Client: What is the target, and where does the binder sit on it?

Consultant: It is archaeal ribonuclease P protein component 1, part of the enzyme that trims precursor tRNA. The binder, a nanobody, sits on a patch of strands and loops where hydrophobic side chains and glycines lie beside acidic residues.

Client: Here is the target sequence: MIMDVRNLPWIGAGLTVVDAADPTLVGRSGLVMDETRNTLQLLEGDRALTLGKAGVSFSIDGFTTVIDGSLMRQRPEDRTNRNYPKV

And here is the starting nanobody: QVQLQESGGGLVQAGGSLRLSCAASGRIFIIAAMGWYRQAPGKEREFVATILYEGTTSYADSVKGRFTISRDNAKNTVYLQMNSLKPEDTAVYYCAAYELEIDEDTGRRSISAYWGQGTQVTVSS

Co-folded model of the target and the binder:
Amino acid sequence: MIMDVRNLPWIGAGLTVVDAADPTLVGRSGLVMDETRNTLQLLEGDRALTLGKAGVSFSIDGFTTVIDGSLMRQRPEDRTNRNYPKV
Amino acid sequence: QVQLQESGGGLVQAGGSLRLSCAASGRIFIIAAMGWYRQAPGKEREFVATILYEGTTSYADSVKGRFTISRDNAKNTVYLQMNSLKPEDTAVYYCAAYELEIDEDTGRRSISAYWGQGTQVTVSS
Repeated sequence: MIMDVRNLPWIGAGLTVVDAADPTLVGRSGLVMDETRNTLQLLEGDRALTLGKAGVSFSIDGFTTVIDGSLMRQRPEDRTNRNYPKV
Repeated sequence: QVQLQESGGGLVQAGGSLRLSCAASGRIFIIAAMGWYRQAPGKEREFVATILYEGTTSYADSVKGRFTISRDNAKNTVYLQMNSLKPEDTAVYYCAAYELEIDEDTGRRSISAYWGQGTQVTVSS
């Protein structure tokens, strides 16, 4: 009954990069268009932006939790069913 | 299918204001994002602004500080408040909607884009 954002579907949600190994990514945001094991594809205005999960920490709009992308390197169907450690 | 209907375009003097509206109708689950694009004669369509369901906005540099996008999620309607209009803002303005679809059989999520027919904005000197 408690919703964990790490187990929610992200396609269709807004995403904001909170921290990144590439500092030019910090603060960038967009609509999650797709997800793979290792990547997130965002629509940022008129541009497609592909984020490697390992290089970013991000938030999903509507939630305050900051997600460590390096821990999210599963296929979407596996991620939504995975038992993640309590934070 | 989602249908989009723009309104609010017209002729205005430079320095003036207009407010565009675009309502989505049809079979709608969730419109994850809505936006405005524009196309002047002889030019490619260009991005103006988008707003996500949760309210996050993005603007083209050429309109920042002058245009404000907003949406009413209950009405599936997006607005563009255009202030301090310039002749270079003259274009057909198109509404876009990005609808979240869920396959009833598989639960698979995807995003589909829909476009309006456009509304003319003309800014005279």

What holds them together?

Consultant: Nothing here comes from an assay; all structures and effects on binding are model predictions. Numbering is sequential along each chain, with no antibody scheme.

The target's Leu31 meets the binder's Ala32 in CDR1, Leu52 in CDR2 and Tyr98 in CDR3. Further along CDR3, Leu100, Arg109 and Ile111 gather around the target's Ile11. The binder's Thr56 hydrogen-bonds to target Asp61, and its framework Phe47 rests on target Gly45 and Asp46.

Client: Suppose aspartate in place of Thr50 were introduced into the binder. What would happen to its binding?

Consultant: Probably little change at all, by the prediction. This CDR2 position only grazes the target's Gly45 with either side chain. A hydrogen bond appears between binder Tyr37 and the Gly45 backbone, without evident benefit. The starting design remains the template, meaning the best design so far, on which each candidate is built.

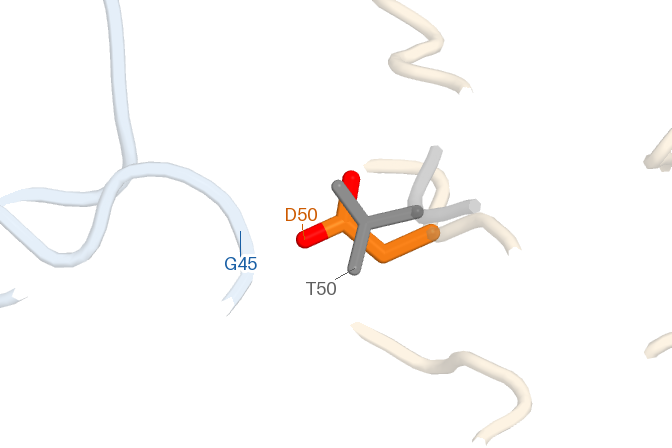
Aspartate in place of Thr50 near target Gly45, with the old side chain gray, the new one orange and the target blue. In every panel, a dashed line is a polar contact in that particular model; the text follows the consensus of the predictions, so the two can differ.

Client: Is leucine in place of Ala32, with valine in place of Ile111, expected to be affinity-enhancing or affinity-reducing?

Consultant: Expected to be sharply reducing. In the template, Ala32 fits against the target's Gly12 and Leu31, and Ile111 against its Ile11 and Met33. The candidate cannot be placed reliably, so its contacts are unknown. Leucine may crowd a tight spot, or valine may fall short, but the effects cannot be separated.

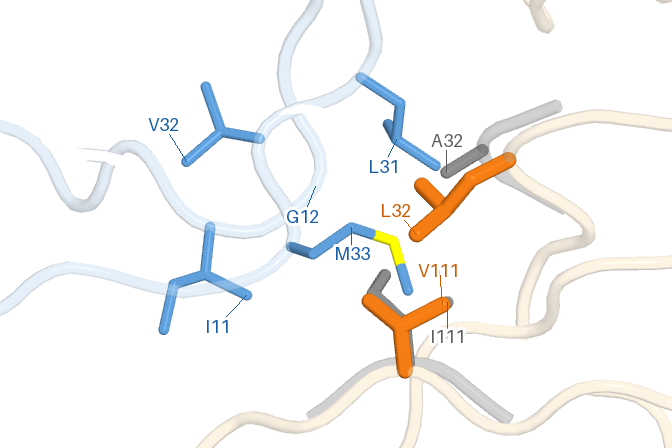
Leucine in place of Ala32 and valine in place of Ile111, with target Ile11, Gly12, Leu31 and Met33.

Client: Does tyrosine in place of Ala32 weaken binding?

Consultant: Yes, it is predicted to, severely. No dependable binding arrangement emerges, and this time the position is edited alone. A glycine lets a partner come close to the backbone, so I infer that the space beside the target's Gly12 and Leu31 accepts a methyl group but not an aromatic ring.

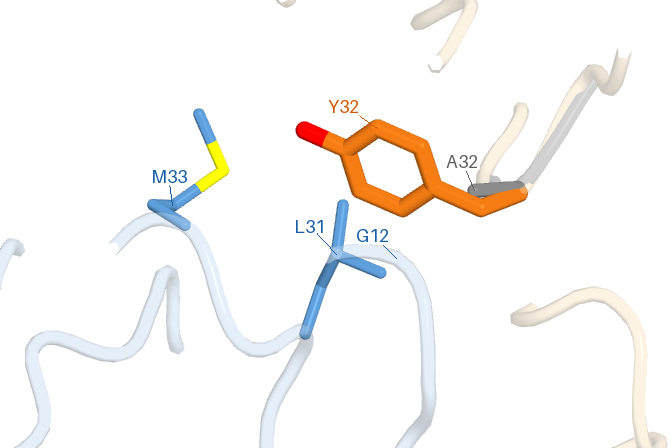
Tyrosine in place of Ala32, overlaid on the template's pose, with target Gly12, Leu31 and Met33.

Client: Consider glutamate in place of Tyr98 and phenylalanine in place of Arg109. Do they raise, lower, or preserve binding?

Consultant: They lower predicted binding greatly. Tyr98 normally covers the target's Leu31 and Leu43, while Arg109 lies along its Pro9 and Ile11. The candidate's position is too uncertain to show new contacts. Burying a carboxylate against leucines is plausibly costly, though either edit could be responsible.

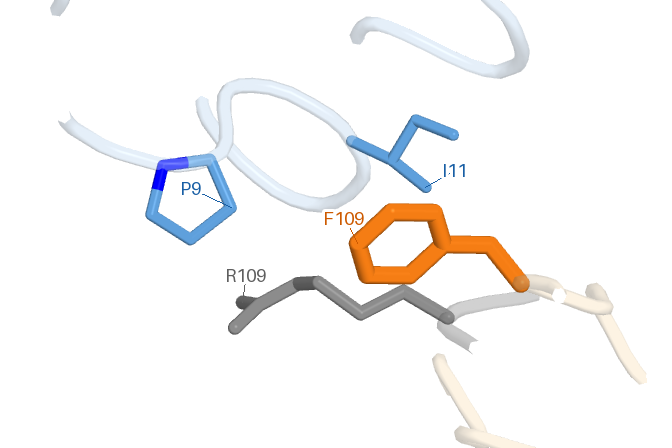
Phenylalanine in place of Arg109, overlaid on the template's pose, with target Pro9 and Ile11.

Client: Is isoleucine in place of the binder's Ala33 a neutral change as far as binding goes?

Consultant: No, it's predicted to be very detrimental. This CDR1 alanine only brushes the target's Leu31, yet with isoleucine the model finds no convincing complex. That light contact hardly explains the loss. Perhaps a side chain branched next to the backbone fits poorly here.

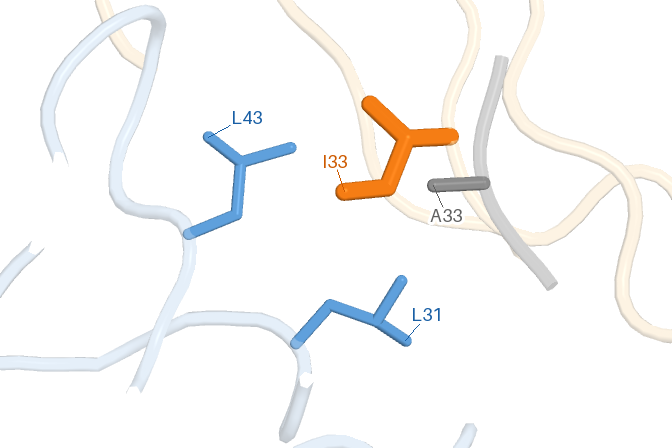
Isoleucine in place of Ala33, with target Leu31 and Leu43.

Client: In the computational model, does methionine in place of Ser110 tighten or loosen the complex?

Consultant: Neither; the modelled complex is about as stable as before. Serine and methionine both just skim the target's Ile11, suggesting that this CDR3 side chain contributes little. The bond from binder Tyr37 to the target's Gly45 backbone appears again, and again the template stays as it is.

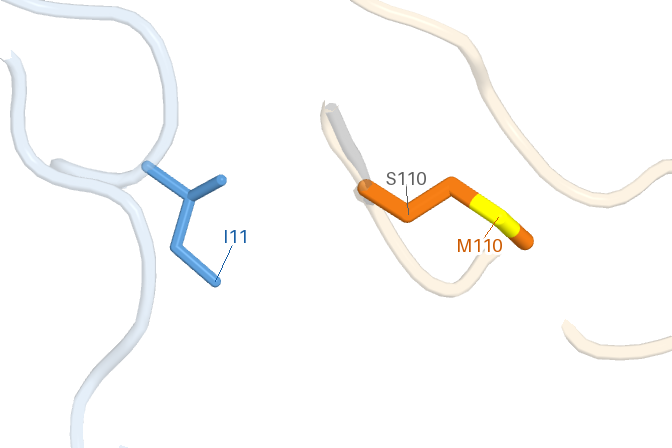
Methionine in place of Ser110, with target Ile11.

Client: Suppose the binder had methionine in place of Tyr98. What would happen?

Consultant: Binding would be expected to weaken a great deal. Tyrosine lies across the target's Leu31 and Leu43, whereas the methionine candidate has no trustworthy placement. Hydrophobicity alone seems insufficient: a thin, flexible chain probably cannot stand in for the broad, rigid ring.

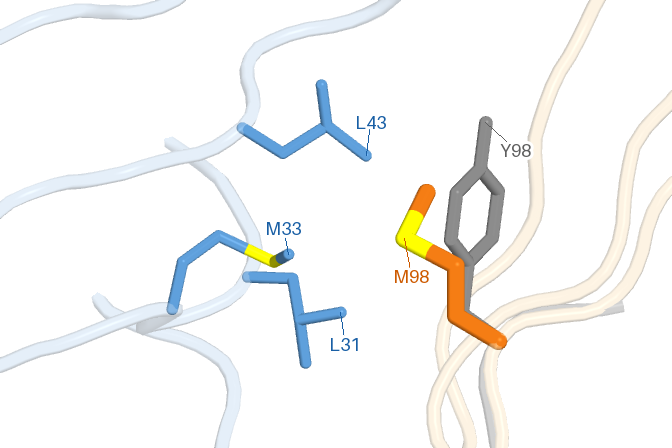
Methionine in place of Tyr98, overlaid on the template's pose, with target Leu31, Met33 and Leu43.

Client: Is aspartate in place of Glu54, with phenylalanine in place of Tyr98, expected to enhance or reduce affinity?

Consultant: Expected to reduce it by a wide margin. The template sets Glu54, in CDR2, against the target's Asp61, and Tyr98 against its leucines; the candidate's docking is unresolved. Both edits look conservative, but the missing hydroxyl may matter, or the shorter acid may sit badly beside Asp61. Neither can be singled out.

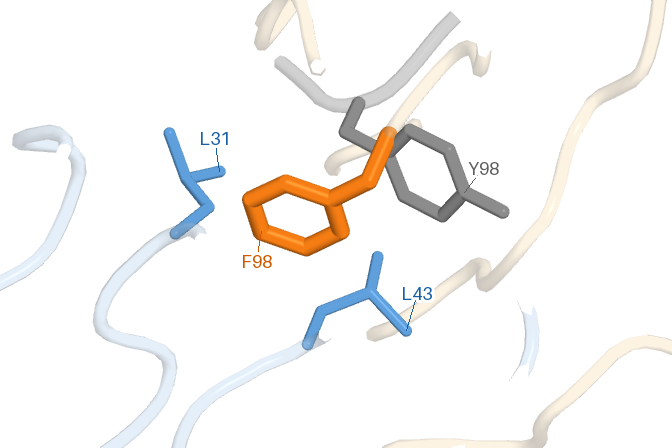
Phenylalanine in place of Tyr98, with target Leu31 and Leu43.

Client: Does histidine in place of Glu54, with glutamine in place of Glu99, weaken binding?

Consultant: No, it strengthens predicted binding. Histidine keeps the contact with the target's Asp61, and binder Leu52 now also reaches target Gly30. Position 99, in CDR3, has no lasting target contact either way. Removing negative charge plausibly eases repulsion from this acidic site, although the credit belongs to the pair. This candidate becomes the template.

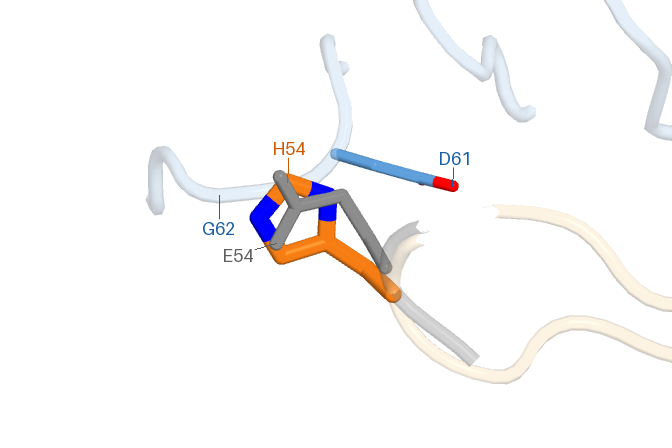
Histidine in place of Glu54, with target Asp61 and Gly62.

Client: Consider valine in place of Leu52 and tyrosine in place of Ile111. Is binding raised, lowered, or preserved?

Consultant: Lowered heavily, according to the model. Leu52 spans the target's Gly30 and Leu31, and Ile111 nestles against its Ile11 and Met33, but the edited binder finds no clear seat. Valine may be too short, tyrosine too bulky, or both.

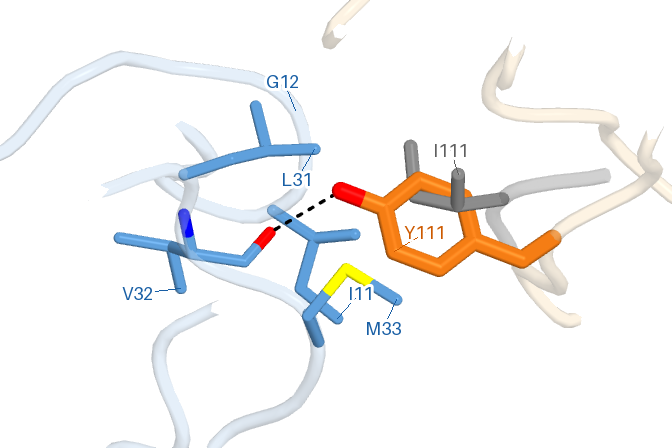
Tyrosine in place of Ile111, with target Ile11, Gly12, Leu31 and Met33.

Client: Is asparagine in place of Ser58 neutral for binding?

Consultant: No, it's predicted to be beneficial. Serine at this CDR2 position scarcely reaches the target's Glu44 and Gly45, while asparagine settles against both. The longer, uncharged polar side chain probably closes a gap without repelling the glutamate. Binder Arg109 also gains a hydrogen bond to the backbone of target Ile11. The edit joins the template.

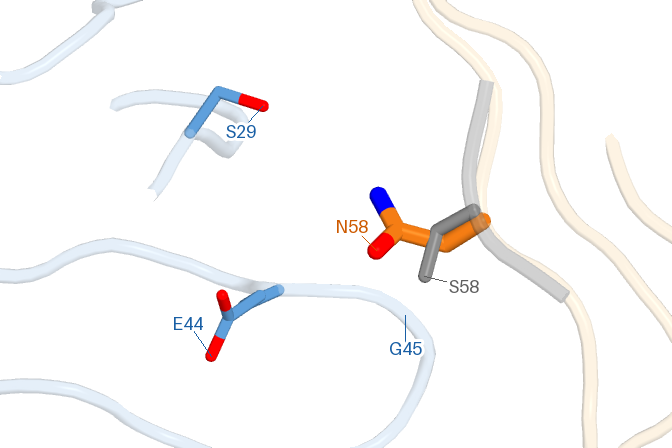
Asparagine in place of Ser58, with target Ser29, Glu44 and Gly45.

Client: In the model, does lysine in place of Ala113 tighten or loosen the complex?

Consultant: It tightens the modelled complex. The contacts don't explain why: neither residue at this CDR3 position steadily touches the target, and binder Arg109 loses its hydrogen bond to target Ile11. Longer-range attraction to the acidic site is one possibility. Lysine is carried forward into the template.

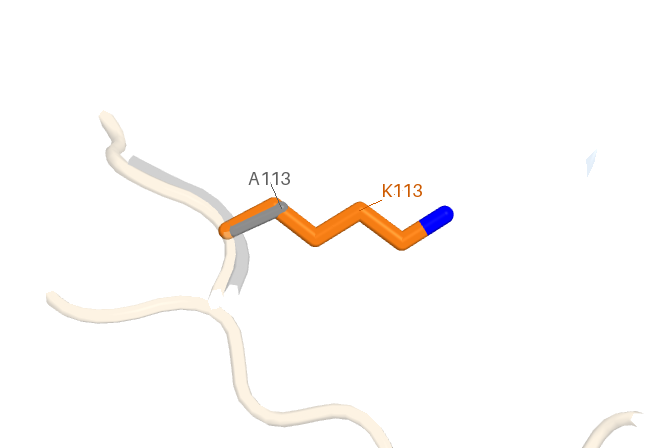
Lysine in place of Ala113, with no target residue near enough to be drawn.

Client: Suppose arginine were introduced in place of His54. What would happen to binding?

Consultant: Little change is predicted. Histidine by now lies against the target's Asp61 and Gly62, and arginine does the same. A full positive charge apparently adds nothing here, so the template keeps histidine.

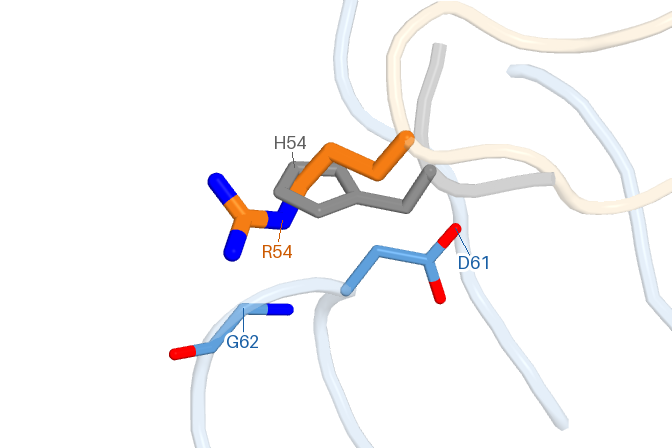
Arginine in place of His54, with target Asp61 and Gly62.

Client: Is histidine in place of Leu52, with leucine in place of Ile111, expected to be affinity-enhancing or affinity-reducing?

Consultant: Expected to be strongly reducing. Histidine still meets the target's Gly30 and Leu31. Leucine at 111 keeps target Met33 but trades Ile11 for Gly12 and Leu31, and binder Tyr98 picks up Met33. Meanwhile, the binder's Thr50, Asn58 and Leu100 lose their packing against the target's Gly45, Glu44 and Ile11, respectively. The interface seems to shift at the expense of its edges, through either edit or both.

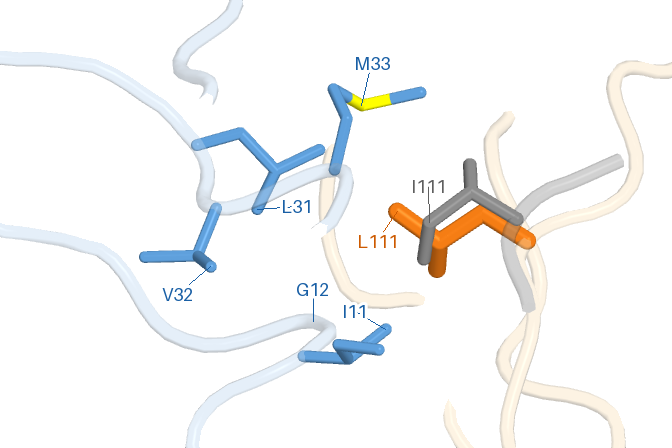
Leucine in place of Ile111, with target Ile11, Gly12, Leu31 and Met33.

Client: Does asparagine in place of Leu52 weaken binding?

Consultant: Yes, the predicted loss is large. Asparagine hydrogen-bonds to the target's Asp61 but gives up leucine's contact with Gly30 and Leu31. The binder's Thr50, His54 and Asn58 also come away from target Gly45, Gly62 and Glu44, respectively. The new polar bond appears a poor exchange for nonpolar packing that may keep all of CDR2 seated.

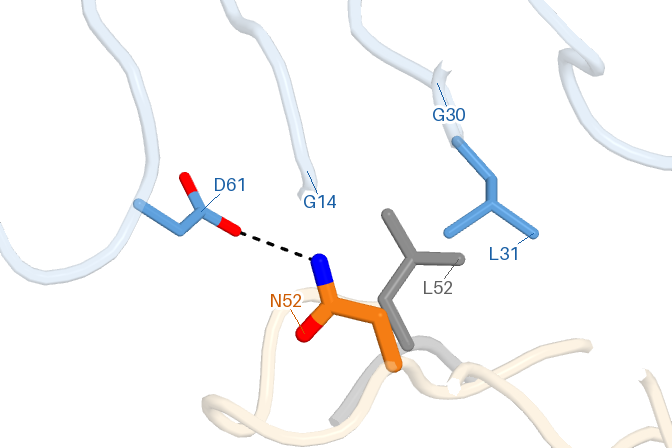
Asparagine in place of Leu52, with target Gly14, Gly30, Leu31 and Asp61.

Client: Consider methionine in place of the binder's Ala33. Does it raise, lower, or preserve binding?

Consultant: It roughly preserves predicted binding. Methionine lies against the target's Leu31 and Leu43, where alanine only brushes Leu31, yet the added contact brings no clear gain and the template keeps alanine. Since isoleucine fares so badly here on the starting design, shape probably matters more than size: an unbranched chain can bend to fit.

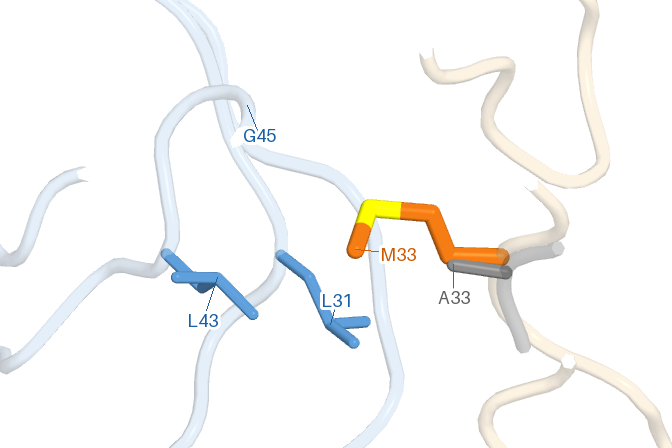
Methionine in place of Ala33, with target Leu31, Leu43 and Gly45.

Client: Which design is best overall?

Consultant: The one with histidine in place of Glu54, asparagine in place of Ser58, glutamine in place of Glu99 and lysine in place of Ala113. It is predicted to bind far better than the start, and its interface is modelled with confidence.

Its sequence is: QVQLQESGGGLVQAGGSLRLSCAASGRIFIIAAMGWYRQAPGKEREFVATILYHGTTNYADSVKGRFTISRDNAKNTVYLQMNSLKPEDTAVYYCAAYQLEIDEDTGRRSISKYWGQGTQVTVSS

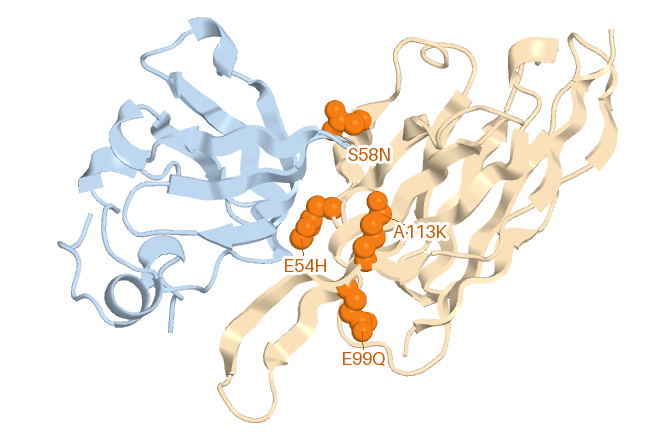
The whole final complex, with the target pale blue, the binder pale orange and the side chains that differ from the start as orange spheres.

Client: So what does this target want from a binder?

Consultant: The predictions favor a closely fitted nonpolar centre over the target's Leu31, with a small alanine at binder position 32, leucine at 52 and tyrosine at 98. They also favor keeping the binder's Leu100, Arg109 and Ile111 around target Ile11, though no candidate isolates their contributions.

Around that centre, with binder Phe47 and Thr50 resting on target Gly45, they favor asparagine at 58 to reach target Glu44 and Gly45. They also seem to favor a less negative binder: histidine or arginine at 54, together with glutamine at 99, and lysine at 113.

They argue against bulk at binder position 32, isoleucine's branched shape at 33, a small polar residue at 52 and a flexible chain instead of the ring at 98. An extra hydrogen bond or contact is not enough in itself, least of all when it costs packing on the target's Leu31.